Interviewer: A glutamate on one of the target's helices is ringed by binder side chains. What are these proteins?

Designer: The target is the small ribosomal subunit protein bS20 from Chloroflexota, and the binder is a nanobody. All structures and outcomes here are computed predictions, so real binding may differ.

Interviewer: The target sequence is: MRKEGSLPKTKSVHGAARSAEKKRMRNRSVRSAIKTYITKTDNLIGAKEWGLAQETALATVSRIDRAVSKGIIHRNKAARLKSQLMKKLNQALPERSGG

The starting nanobody is: QVQLVESGGGLVQAGGSLRLSCAASGFTFSDNSMYWYRQAPGKEREWVAAISSDGSITRYADSVKGRFTISRDNAKNTVYLQMNSLKPEDTAVYYCNVLIFDSRGRLTRYWGQGTQVTVSA

Here is the predicted structure of the unmutated complex.
Amino acid sequence: MRKEGSLPKTKSVHGAARSAEKKRMRNRSVRSAIKTYITKTDNLIGAKEWGLAQETALATVSRIDRAVSKGIIHRNKAARLKSQLMKKLNQALPERSGG
Amino acid sequence: QVQLVESGGGLVQAGGSLRLSCAASGFTFSDNSMYWYRQAPGKEREWVAAISSDGSITRYADSVKGRFTISRDNAKNTVYLQMNSLKPEDTAVYYCNVLIFDSRGRLTRYWGQGTQVTVSA
Repeated sequence: MRKEGSLPKTKSVHGAARSAEKKRMRNRSVRSAIKTYITKTDNLIGAKEWGLAQETALATVSRIDRAVSKGIIHRNKAARLKSQLMKKLNQALPERSGG
Repeated sequence: QVQLVESGGGLVQAGGSLRLSCAASGFTFSDNSMYWYRQAPGKEREWVAAISSDGSITRYADSVKGRFTISRDNAKNTVYLQMNSLKPEDTAVYYCNVLIFDSRGRLTRYWGQGTQVTVSA
């Protein structure tokens, strides 16, 4: 039922609802993509594809940071995800850059 | 439109140094990790180094660790590769690239044109 109500604020409420639904769908897509790339990093580690694992891990870190700035992921969860991802990478790789 | 322009390549004697630059435009540079790759004649393009969006995390291929340093200046939208103790096997075209999440959350890779580095014995 779309008519008969007060127009200005009622129409703004409908626009806000559609905007909120679109944002919710986008936010879910972002979270799903991050989970997917964490899994891809894990798989690359298991396959000993060291270059690709490091590349994918850093792209994932950057996406997590962007998700925090947009309010999609809480900063505490983001810190935990990044720490766990980099820990897995560092433990699997005989990383020699730090000497 | 994403653009990456490498510069700083050239001919250098073994043991020498070069600093490569990659100027970026057409995307939010400070949101994205940046990467250096290289391709020697007759070989596949290979990963060299990576740097996170804020510069706090760097990673290197084993063949360049201790000799190459990746860095970035987010105010200038530029990523650098400082190459020291260069060897003839470092001879390659060096490419910077970026992986960007598109509007659907998929990663898309963009390449620069490359800059030639030649290390003479």

Numbering runs sequentially along each chain, with no antibody scheme. What does A50M do, in the binder's CDR2?

Designer: It is expected to reduce affinity. Ala50 only grazes target Leu58, and with methionine the model cannot place the binder reliably, perhaps for lack of room.

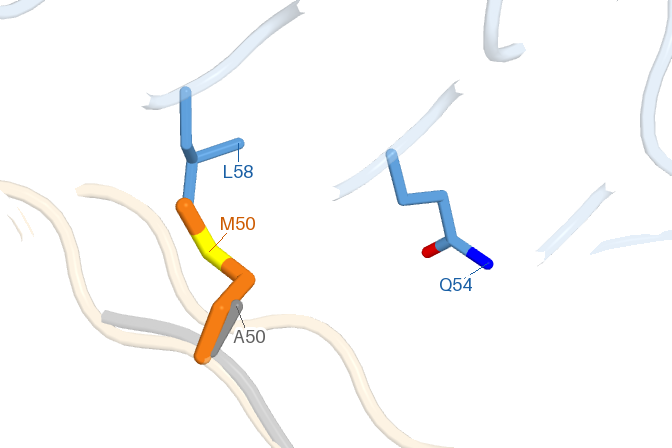
A50M overlaid on the earlier pose near target Gln54 and Leu58, with the old side chain gray, the new orange and target residues blue. These views use one predicted model apiece and draw its polar contacts as dashes; the text follows the consensus of the predictions, so the two can differ.

Interviewer: And I57S, in the same loop?

Designer: A much weaker binder is expected. Ile57 rests against target Leu58, while the serine variant has no dependable pose. A small polar residue probably leaves that hydrophobic surface uncovered.

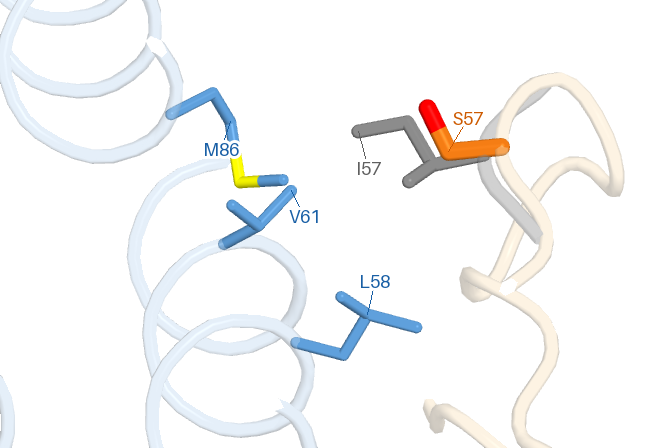
I57S overlaid on the earlier pose near target Leu58, Val61 and Met86.

Interviewer: What about Y35R+I51V+L99Q+L107R, spanning all three CDRs?

Designer: The combination is predicted to be strongly deleterious. Originally, Tyr35 and Leu99 lie against target Glu55, the ringed glutamate; Ile51 brushes target Leu58; and Leu107 contacts target Tyr37 and Ala59. The variant's placement is uncertain, and no single replacement can be blamed.

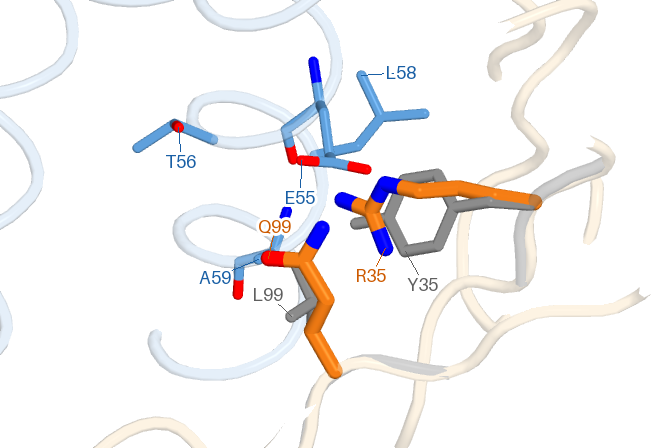
Y35R and L99Q overlaid on the earlier pose near target Glu55, Thr56, Leu58 and Ala59.

Interviewer: And I51V alone?

Designer: It is expected to enhance affinity and becomes the best design so far. Valine, like isoleucine, only brushes target Leu58, so the contacts don't explain the gain.

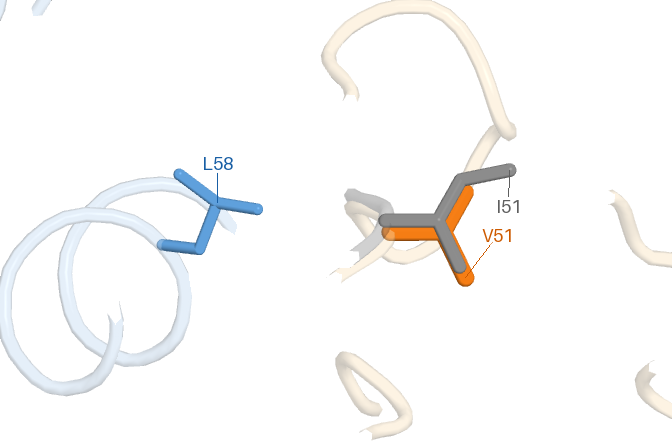
I51V beside target Leu58.

Interviewer: How does Y35I fare, in CDR1?

Designer: This variant is expected to be a much stronger binder, and it is carried forward. Tyrosine hydrogen-bonds to the backbone of target Glu55 and Ala59. Isoleucine gives up those bonds but still leans on Glu55, and binder Phe101 loses contact with Ala59. A smaller side chain may seat the helix more comfortably.

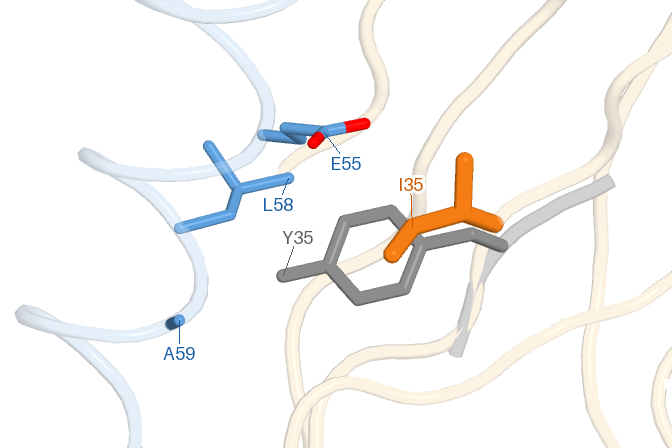
Y35I with target Glu55, Leu58 and Ala59.

Interviewer: What follows from I35N+S52N+D54N+I57L?

Designer: The set is predicted to be beneficial, giving a new best design so far. Asn35 stays against target Glu55, while Asn52 trades close contact with target Leu58 for light touches along the helix. Asn54 removes a negative charge near target Asp65, and Leu57 reaches target Val61 and Met86 as well as Leu58. Less repulsion and wider hydrophobic coverage are plausible causes, though neither is isolated.

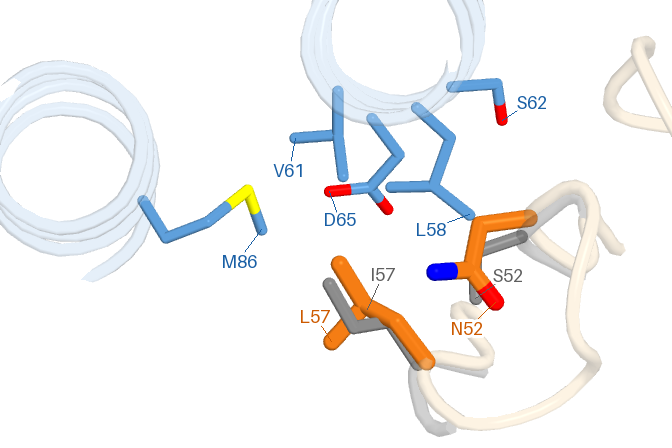
I57L and S52N with target Leu58, Val61, Ser62, Asp65 and Met86.

Interviewer: What about R59Y, in CDR2?

Designer: It is expected to reduce affinity sharply. Arg59 hydrogen-bonds to target Gln54 and Asn90. Tyrosine adds contact with target Met86 but makes neither bond, and binder Asp31 loses its salt bridge to target Arg66. Arginine's long reach and polar tip seem to matter.

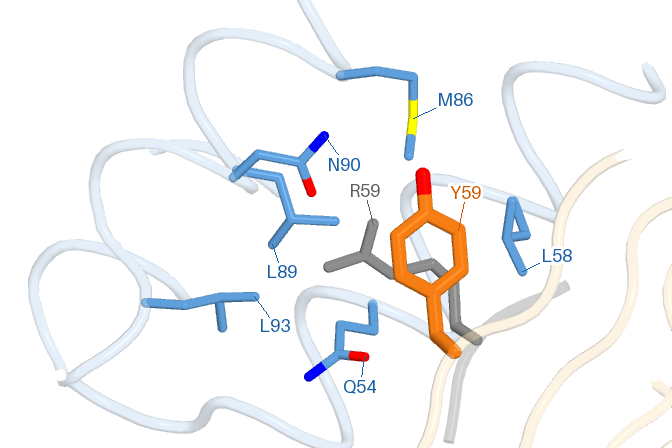
R59Y with target Gln54, Leu58, Met86, Leu89, Asn90 and Leu93.

Interviewer: And S33A, in CDR1?

Designer: The prediction is neutral, so serine stays. Both residues sit against target Leu58, suggesting that the hydroxyl is dispensable.

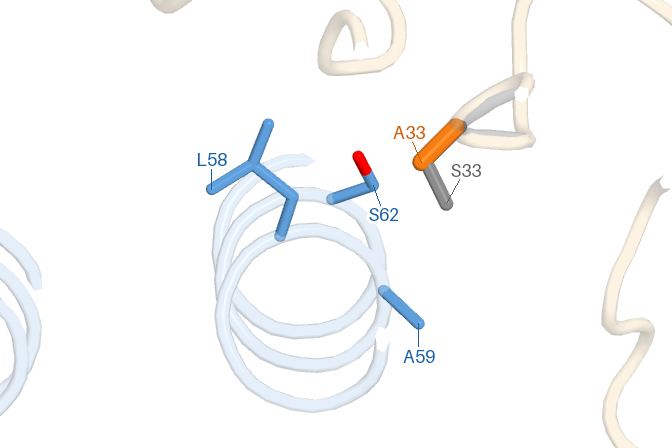
S33A with target Leu58, Ala59 and Ser62.

Interviewer: What does N35D do?

Designer: It is predicted to be highly deleterious. Aspartate resembles asparagine in shape but puts a negative charge beside target Glu55. Binder Leu107 also loses its backbone hydrogen bond to target Tyr37. Repulsion probably outweighs the new hydrogen bonds from binder Asn32 and Ser33.

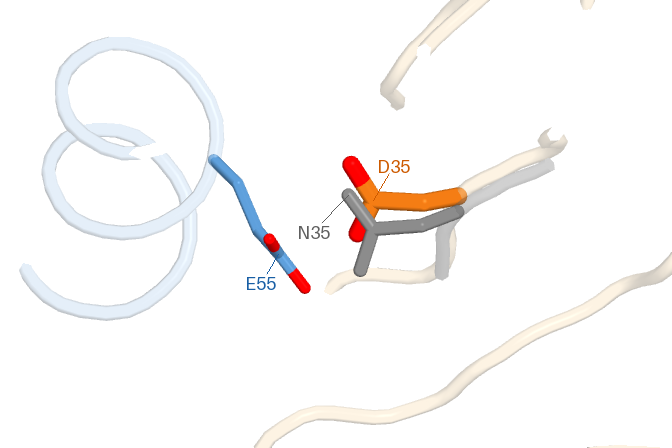
N35D beside target Glu55.

Interviewer: And N35F?

Designer: Expect a far weaker binder. Phenylalanine contacts target Leu58 as well as Glu55, and binder Ser33 gains hydrogen bonds, but binder Arg59 comes away from Leu58. Together with the tyrosine result, this suggests that an aromatic ring is too bulky here.

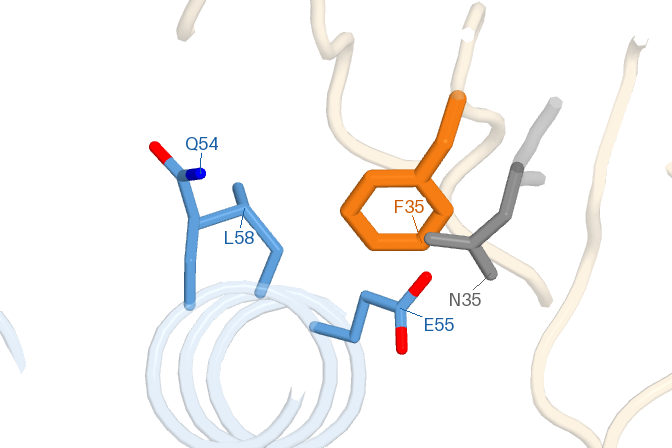
N35F with target Gln54, Glu55 and Leu58.

Interviewer: How about L57M?

Designer: Affinity is expected to be essentially unchanged, and leucine stays. Methionine, also hydrophobic, covers the same target patch of Leu58, Val61 and Met86.

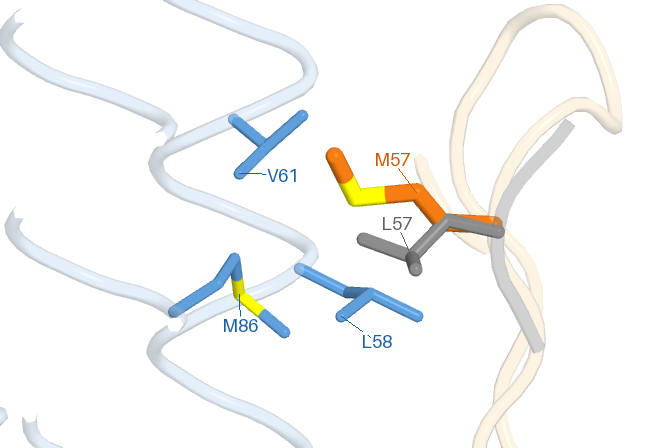
L57M with target Leu58, Val61 and Met86.

Interviewer: What happens with L99Y, in CDR3?

Designer: A large drop in affinity is predicted. Leu99 fits against target Glu55 and Ala59, whereas tyrosine leaves the model unsure of the pose. The ring may be too big for that space.

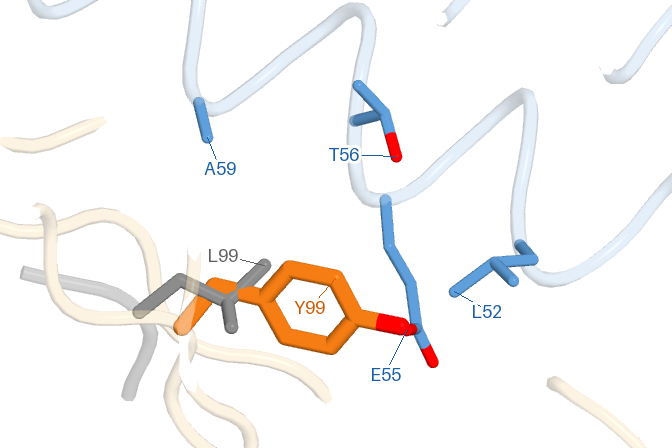
L99Y with target Leu52, Glu55, Thr56 and Ala59.

Interviewer: And L57F?

Designer: It is predicted to be neutral and isn't kept. Phenylalanine meets the same target residues as leucine, so this patch appears to accept varied hydrophobic shapes.

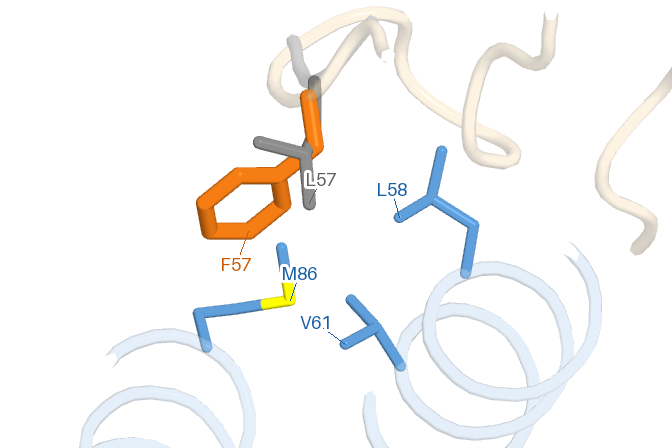
L57F with target Leu58, Val61 and Met86.

Interviewer: What does S33I do?

Designer: It is expected to reduce affinity greatly. Ser33 lies close against target Leu58, and isoleucine yields no trustworthy pose. Its branched side chain probably crowds the helix.

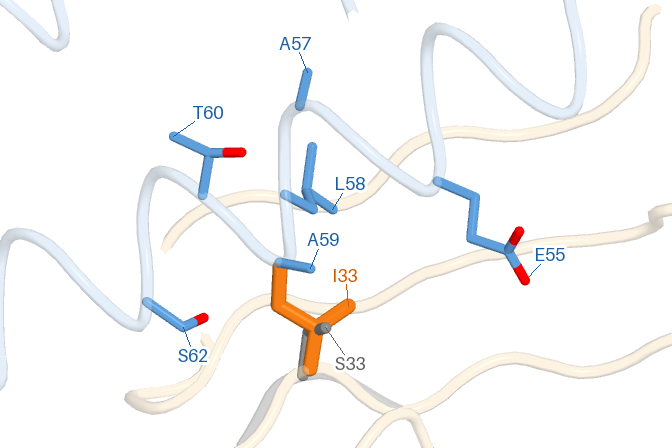
S33I overlaid on the earlier pose near target Glu55, Ala57, Leu58, Ala59, Thr60 and Ser62.

Interviewer: And S33P?

Designer: This is expected to be a much weaker binder. Proline adds contacts with target Ala59 and Ser62, but binder Asp31 loses its salt bridge, Asn35 leaves target Glu55, and Ser53 loses its backbone hydrogen bond to Ser62. The rigid ring may shift the neighboring loops.

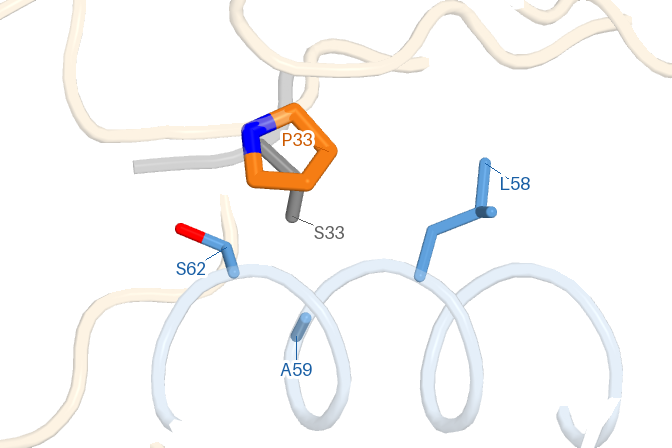
S33P with target Leu58, Ala59 and Ser62.

Interviewer: What about R106K, in CDR3?

Designer: No real change in affinity is expected, so arginine remains. Both side chains are positive and only skim target Tyr37.

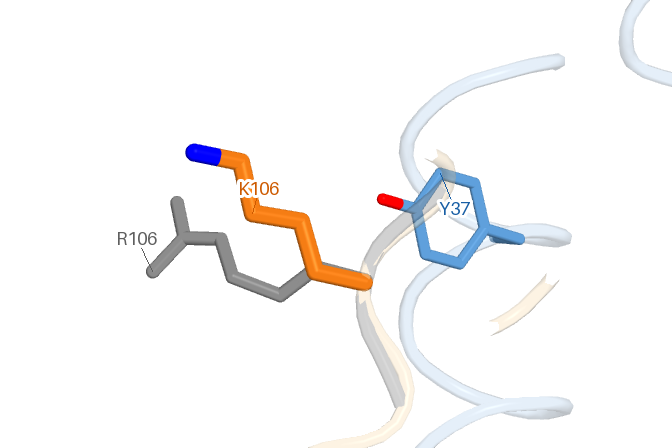
R106K beside target Tyr37.

Interviewer: And G105M, next door?

Designer: It is predicted to be neutral and is set aside. Glycine lightly touches target Ala33 and Tyr37, while methionine lies against target Ser29, Val30, Ala33 and Arg63. Extra contact at this edge apparently adds little.

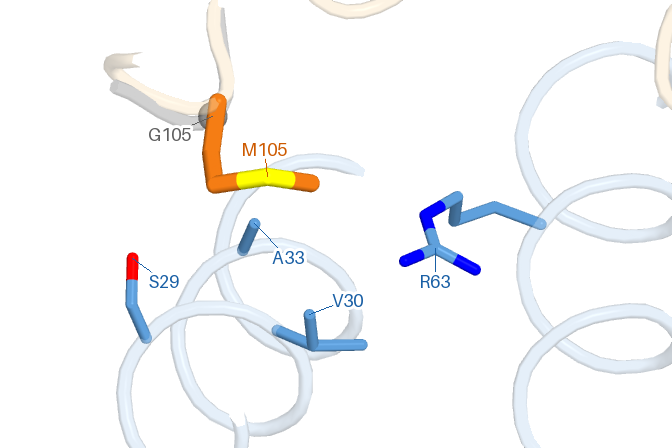
G105M with target Ser29, Val30, Ala33 and Arg63.

Interviewer: How does N32Q+N35T+F101S+L107N fare?

Designer: Together they are expected to reduce affinity. Gln32, like asparagine, grazes target Ser62. Thr35 hydrogen-bonds to target Glu55, and Ser101 and Asn107 to target Tyr37. However, Phe101's contacts with target Ala33 and Arg63 disappear, as does Leu107's with target Ala59. Polar bonds may not repay the lost packing, though the replacements can't be judged separately.

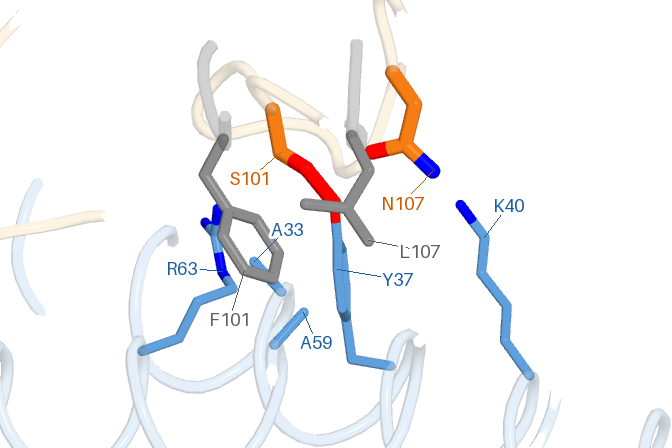
F101S and L107N with target Ala33, Tyr37, Lys40, Ala59 and Arg63.

Interviewer: Which design comes out best overall?

Designer: The one carrying Y35N+I51V+S52N+D54N+I57L. It has a confidently modelled interface and is expected to be a much stronger binder than the starting nanobody.

Its sequence is: QVQLVESGGGLVQAGGSLRLSCAASGFTFSDNSMNWYRQAPGKEREWVAAVNSNGSLTRYADSVKGRFTISRDNAKNTVYLQMNSLKPEDTAVYYCNVLIFDSRGRLTRYWGQGTQVTVSA

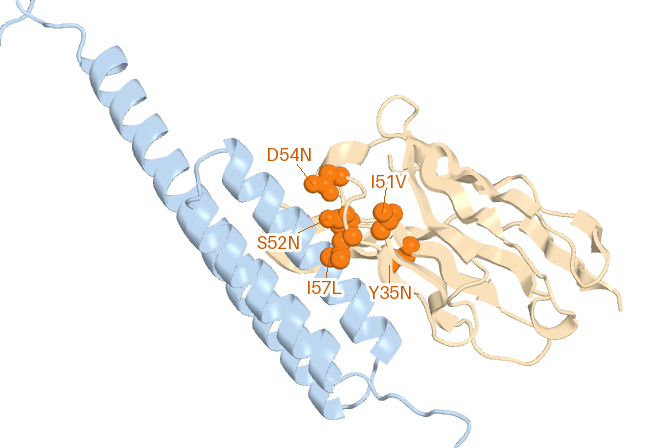
The final complex, with the target pale blue, the binder pale orange and side chains that differ from the start as orange spheres.

Interviewer: So what does this target want from a binder?

Designer: Around target Glu55, the predictions favor a compact, uncharged residue at binder position 35 and leucine at 99, alongside a hydrogen bond from framework Tyr37 and a salt bridge from Arg109. The target's Leu58, Val61 and Met86 patch suits leucine, methionine or phenylalanine at 57, with small residues at 33 and 50.

They also favor keeping binder Arg59 for target Gln54 and Asn90, Asp31 for target Arg66, and the hydrophobic Phe101 and Leu107 against target Tyr37. They disfavor aromatic rings at 35, tyrosine at 59 or 99, isoleucine or proline at 33, serine at 57, and negative charge next to target Glu55 or, less certainly, Asp65.